A helical surface that mixes greasy side chains with charged and polar ones asks two things of a binder: cover the hydrocarbon, and compensate any polar group that loses its water. That was the problem posed to a 78-residue minibinder by a site on a DUF2513 domain-containing protein from Bacillus. All structures and binding effects described here were computed, not measured.

Target sequence: MKLNQDCVRNLLLTIEENLSYPGRLTLQELKDSPRLKDFSEKDIIYTMDTLADAGHIELTFPSLGKNVSRMTFNGHSLLDNIRDDKIWAETKNAAAKVAGASFAVLSDIAAEFIKKKVGLS

Starting binder: DREEDLMQLEIMEAFAKLIKATRKFAEAVRKADGGGGRDEEEEEKEKKKLLKYFNNFLKVAEKFAEYKEEEEEEEEDQ

Here is the predicted structure of the unmutated complex.
Amino acid sequence: MKLNQDCVRNLLLTIEENLSYPGRLTLQELKDSPRLKDFSEKDIIYTMDTLADAGHIELTFPSLGKNVSRMTFNGHSLLDNIRDDKIWAETKNAAAKVAGASFAVLSDIAAEFIKKKVGLS
Amino acid sequence: DREEDLMQLEIMEAFAKLIKATRKFAEAVRKADGGGGRDEEEEEKEKKKLLKYFNNFLKVAEKFAEYKEEEEEEEEDQ
Repeated sequence: MKLNQDCVRNLLLTIEENLSYPGRLTLQELKDSPRLKDFSEKDIIYTMDTLADAGHIELTFPSLGKNVSRMTFNGHSLLDNIRDDKIWAETKNAAAKVAGASFAVLSDIAAEFIKKKVGLS
Repeated sequence: DREEDLMQLEIMEAFAKLIKATRKFAEAVRKADGGGGRDEEEEEKEKKKLLKYFNNFLKVAEKFAEYKEEEEEEEEDQ
């Protein structure tokens, strides 16, 4: 199972928009949300599990259910960094290049990006 | 691969921070060209932040590259 990058961003946005304090969001509420309705249940569950493992959200497990109970500080930080559409597009493009790339290539990609944005080419 | 996906999430966050810092530095550079002494101090502050996030991205990317090399060696041995 592979992590769907757009599902990550859309899940965080959905939590920010819909999770009250105190409160929780059920898996069904997530599946029915406008930002997540086009993702499979498997993608949503895998994304929830991965973000929880990385420390961005907290989950609770009432009976056989799975709920989001909180977005952590690190979750808010991630969302703030990827919320902008231009940053998100560039982040996805860089992530695609990282797969299978050597450290030297990754270092060159980051350096070239900085040079272009600062105008030091 | 769960560990790979966790590392990719870490890389995505590190790169997004780098992009944001780069934009802030570029903005500070444009303001300093307007000729203010305080703008030069702000430019230097944003440059230091950019270098910090650049180094952090390199550290995270190196960890991922090492993981991928180990994974490929294991697959060849199987």

Each variant was built on the best design so far, called the reference, and compared with it. The starting binder could not be placed reliably on the target.

The first replacement, L58F in the binder's second helix, had no net effect on predicted binding. With either leucine or the larger aromatic ring, the binding mode remained uncertain.

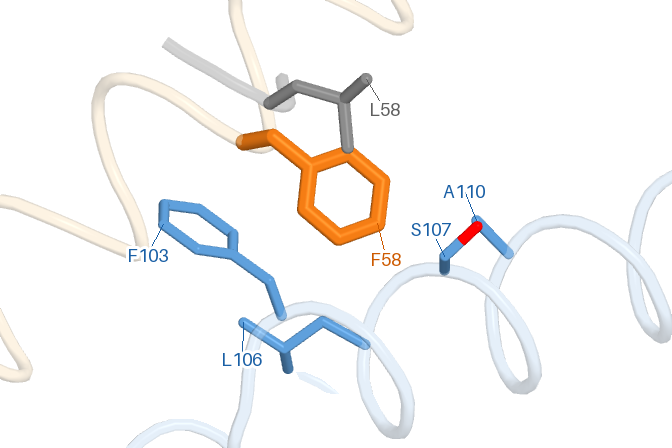
L58F, with the old side chain in gray, the new one in orange, and target residues F103, L106, S107 and A110 in blue. In every panel, a dashed line is a polar contact in that particular model; the text counts only contacts that most of the models share.

Following L6A, F15W, A16S and K20R in the first helix, predicted binding was essentially unaltered. There was still no dependable arrangement from which to read contacts.

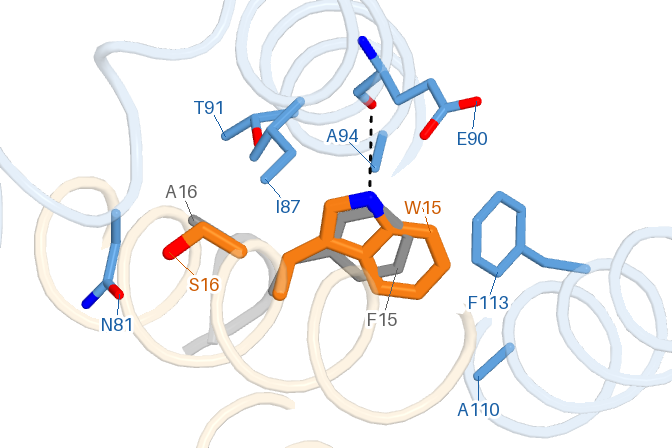
F15W and A16S with nearby target residues, including N81, I87, A94 and F113.

M12L also left modelled binding about the same. Exchanging flexible methionine for branched leucine in the first helix did not settle where the binder sat.

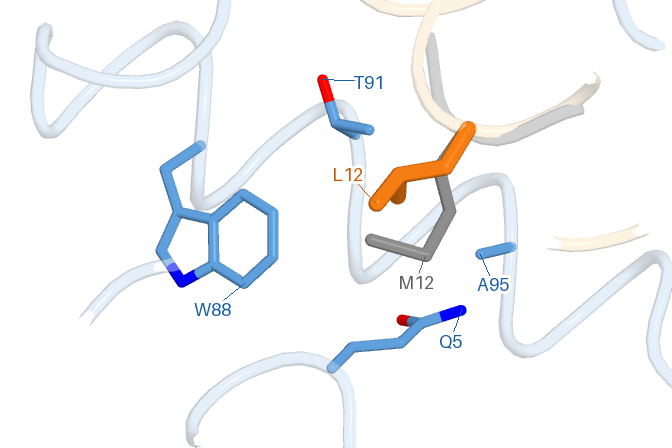
M12L with target residues Q5, W88, T91 and A95.

The binder was next changed by K68Q, and predicted binding improved. The design now had a defined position, with this second-helix glutamine grazing the target from V98 to A101. Such light contact explains little, though removing a positive charge may have helped. This variant became the reference.

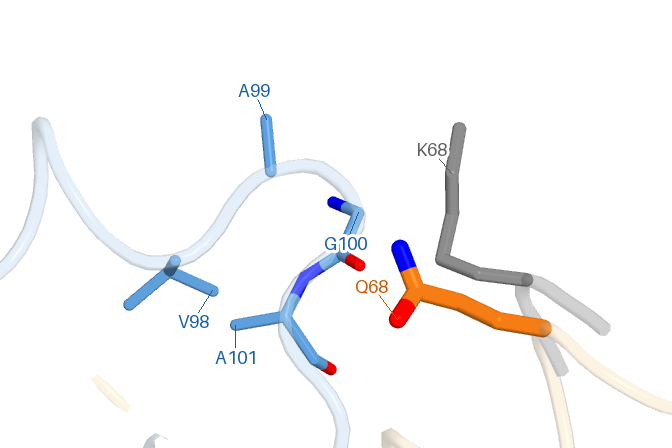
K68Q with target residues V98, A99, G100 and A101.

Following R2E, predicted binding was reduced. Near the start of the first helix, arginine had formed a salt bridge with target D53 and hydrogen bonds to T50 and the backbone of D49. Glutamate lost these and put a negative charge beside D53, probably turning attraction into repulsion.

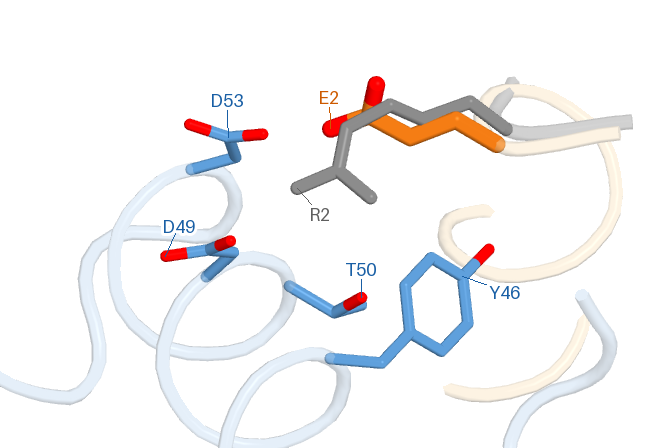
R2E with target residues Y46, D49, T50 and D53.

Together, M12Q, E13P, F25I and L58F greatly weakened modelled binding, and the binder's placement became uncertain. The original residues had touched target Q5 and W88, S77 and L78, V118, and F103 and S107, respectively. Helix-breaking proline is a plausible culprit, but it was not tested alone.

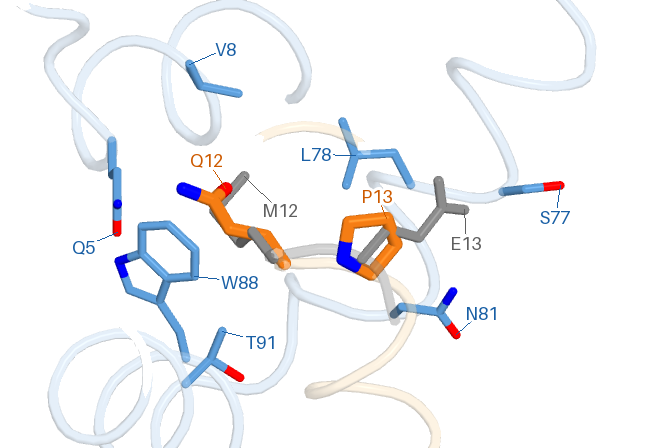
M12Q and E13P with target residues including Q5, S77, L78 and W88.

With E62F in the second helix came a decline in predicted binding. Both side chains rested against target F103, so the ring found no new partner. Elsewhere, binder R23 lost its salt bridge to target D84, which may have contributed.

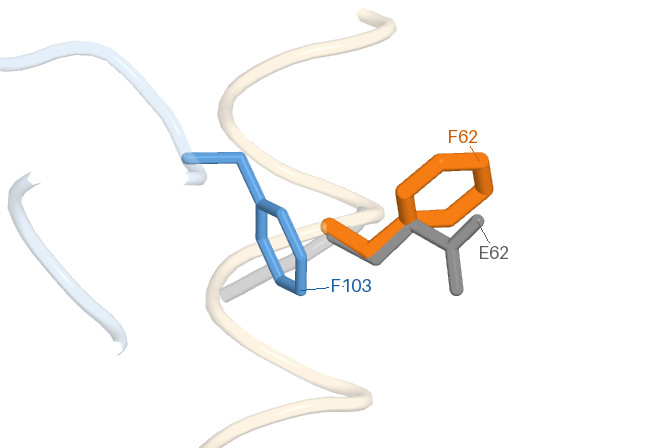
E62F with target residue F103.

After E13R, computed binding fell sharply. Glutamate had hydrogen-bonded to target S77 and lain against L78, whereas arginine left no reliable complex. This spot seems to suit a carboxylate much better than a longer, positive side chain.

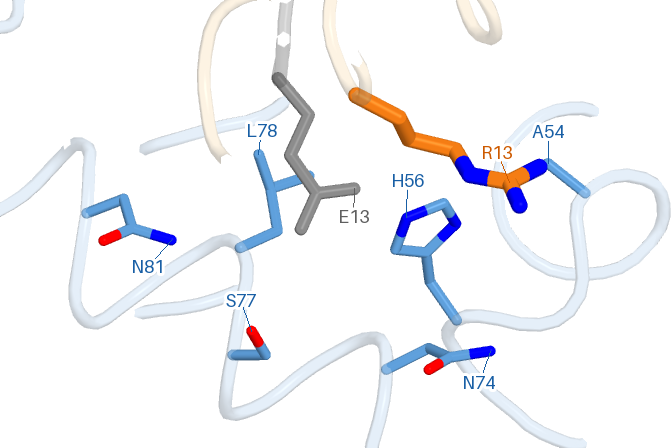
E13R with target residues including H56, S77, L78 and N81.

F57Y greatly improved predicted binding. The second-helix ring kept its contacts with target L106 and A110, while tyrosine added a hydrogen bond to the L106 backbone, plausibly satisfying a polar group amid hydrophobic neighbors. Binder D5 also gained a hydrogen bond to the backbone of target L3, and binder F15 traded target V98 for A110 and F113, although binder R2 lost its bond to target T50. The reference now carried F57Y and K68Q.

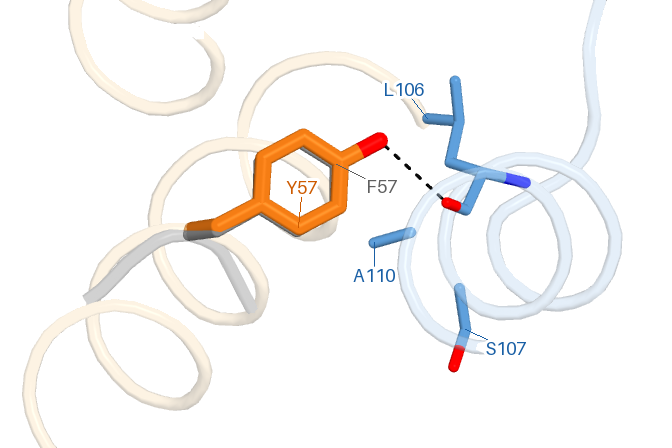
F57Y with target residues L106, S107 and A110.

The neighboring replacement L58V brought a large loss in predicted binding. Leucine had reached target F103 and S107, but valine reached only F103, and binder A61 lost its own contact with that ring. Valine is shorter and less comfortable in helices, and either property could have mattered.

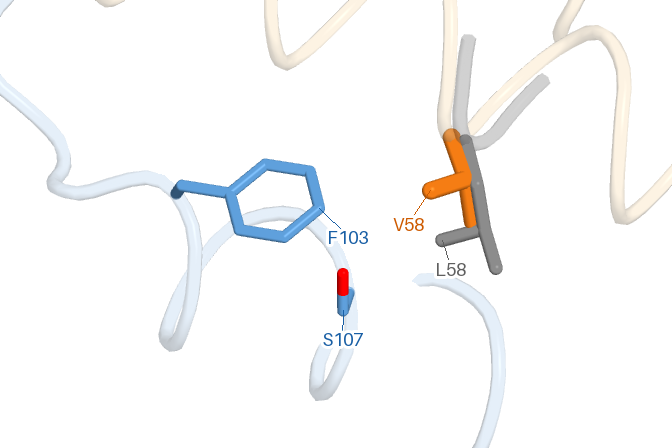
L58V with target residues F103 and S107.

Following I19L in the first helix, modelled binding was much reduced. Leucine kept contact with target I87, E90 and F113 but not T91. Binder F15 shifted from target F113 to T91, binder L18 left target A110, and binder R23 lost its salt bridge to target E90. Moving one methyl branch apparently disturbed the surrounding fit.

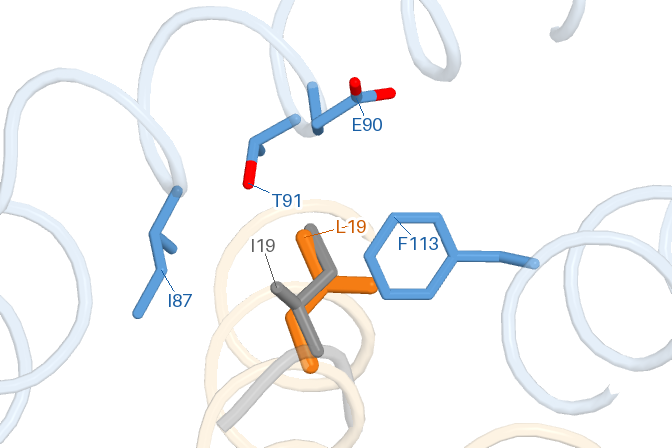
I19L with target residues I87, E90, T91 and F113.

F64Y had little effect on predicted binding. Either ring leaned on target V98 from the second helix, and the hydroxyl found no bonding partner on the target. Binder Q68 lost a hydrogen bond to the backbone of target G100, at no evident cost.

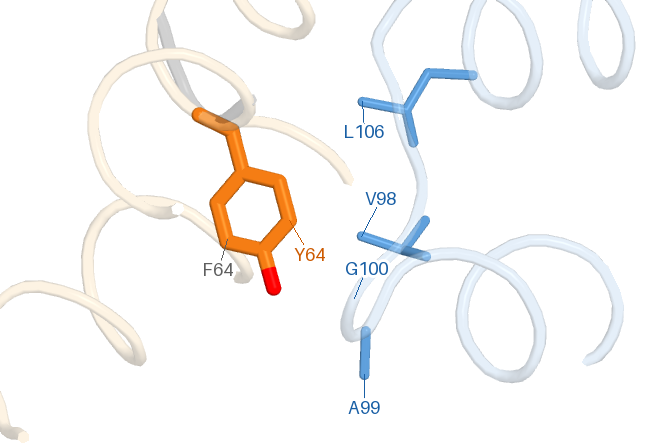
F64Y with target residues V98, A99, G100 and L106.

The next variant combined L6T, Q8L, G37E and E66K, and stronger binding was predicted. In the first helix, T6 kept leucine's contacts with target D53 and A54 but not T50, while L8 brushed target Q5, A95 and V98, where glutamine had made no lasting contact. Binder positions 37, in the loop, and 66, in the second helix, engaged the target neither before nor after. Binder R2 gained a salt bridge to target D49 and packing against D53, while binder I19 lost target T91. No single replacement can take the credit, and all four entered the reference.

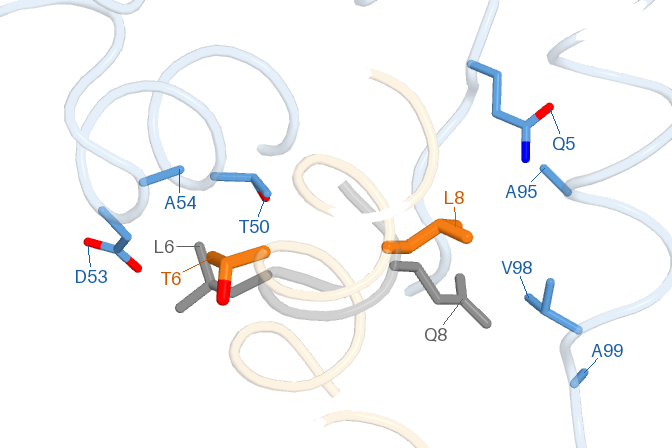
L6T and Q8L with target residues including Q5, T50, D53, A54 and V98.

After V29I, expected binding was about the same. The extra carbon brought this first-helix position just within reach of target V118, apparently too little contact to matter.

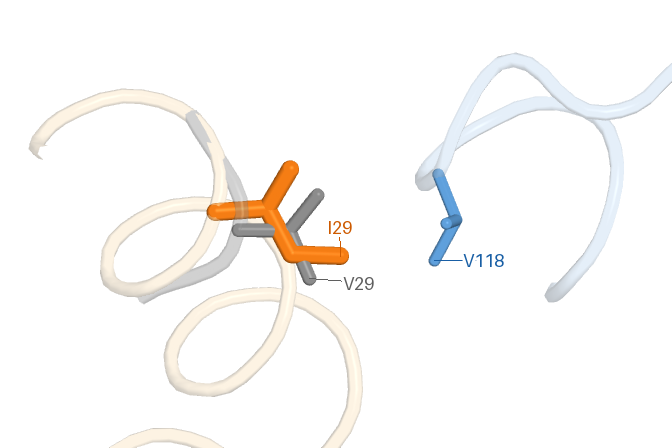
V29I with target residue V118.

Y57L severely weakened predicted binding. Leucine still touched target A110 but lost both the packing and the backbone hydrogen bond at L106. Several first-helix contacts shifted too, with binder F15 leaving target F113. Together with the phenylalanine comparison, this suggests that the position benefits from a ring holding a hydroxyl within bonding distance.

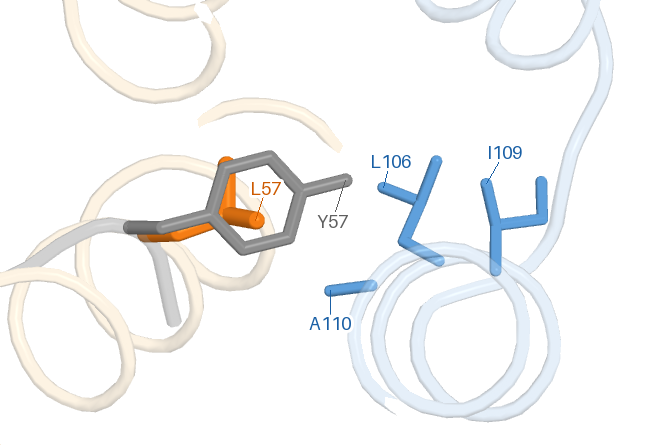
Y57L with target residues L106, I109 and A110.

The binder then received R2I, M12L, K20A and R23T, which impaired modelled binding. I2 lacked arginine's salt bridges to target D49 and D53, and L12 no longer reached target W88 or A95. A20 gave up hydrogen bonds to target N81 and the D80 backbone, and T23 lost the salt bridge to target E90. Shedding these polar links probably hurt, though the individual costs cannot be separated.

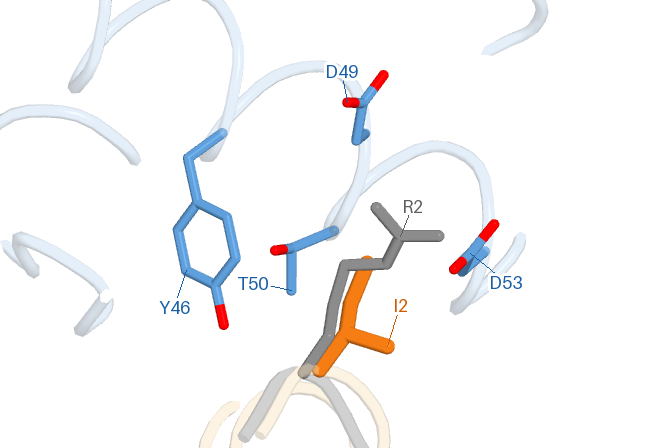
R2I with target residues Y46, D49, T50 and D53.

Following R2K, E13V, A61N and E62D, predicted binding dropped steeply, leaving no trustworthy placement. In the reference, binder R2 had paired with target D49 and D53, binder E13 had hydrogen-bonded to target S77, N81 and the L78 backbone, and binder A61 and E62 had touched target F103. Losing E13 would fit the earlier results at that position, but any of the four could have contributed.

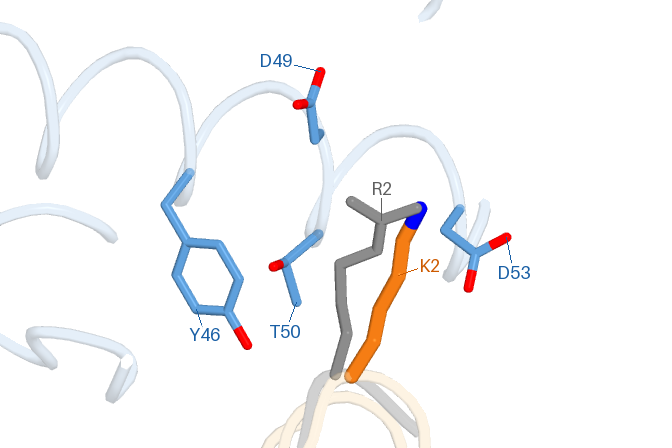
R2K with target residues Y46, D49, T50 and D53.

M12Q, F25S, F54Y and Q68K together greatly weakened computed binding. Binder Q12 gained a hydrogen bond to target Q5 but lost W88, and binder S25 no longer reached target V118. Y54 retained phenylalanine's contacts with target A110 and I114, while K68 lost the light touch around target G100. Reduced hydrophobic packing and the reversal of K68Q are both possible causes.

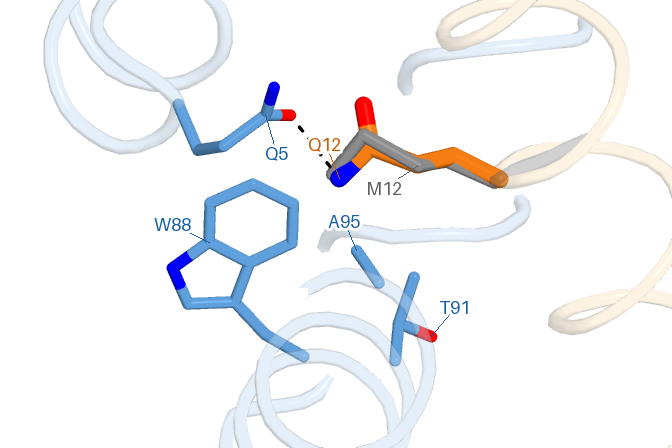
M12Q with target residues Q5, W88, T91 and A95.

The best design overall carried L6T, Q8L, G37E, F57Y, E66K and K68Q. It had a confidently modelled interface and was predicted to bind far better than the start.

Final binder: DREEDTMLLEIMEAFAKLIKATRKFAEAVRKADGGGERDEEEEEKEKKKLLKYFNNYLKVAEKFAKYQEEEEEEEEDQ

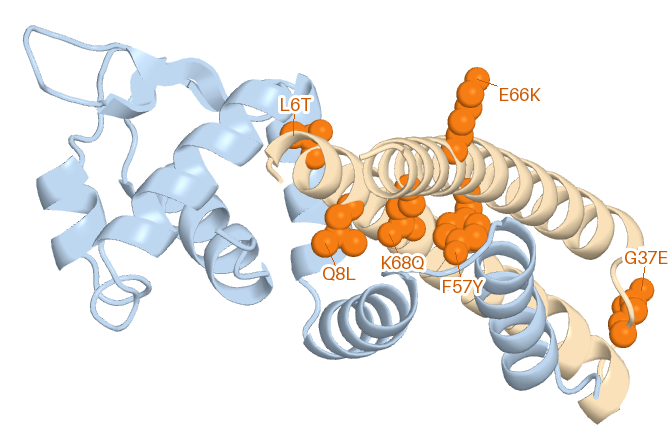
The final complex, with the target in pale blue, the binder in pale orange, and side chains that differ from the start as orange spheres.

Against this target, the predictions favored hydrophobic packing with well-placed polar anchors. On the binder's first helix, that meant arginine at 2 facing target D49 and D53, glutamate at 13 bonding around target S77 and N81, and isoleucine at 19 against target I87 and F113. Binder M12, F15 and F25 added hydrophobic contact, and K20 and R23 added polar links, although their separate contributions were not established.

On the second helix, the predictions favored tyrosine at 57 for the backbone of target L106, leucine at 58 to span target F103 and S107, and glutamine over lysine at 68. They argued against reversing the charge at binder positions 2 or 13, shortening the side chains at 57 or 58, putting phenylalanine at 62, or treating leucine and isoleucine as interchangeable at 19.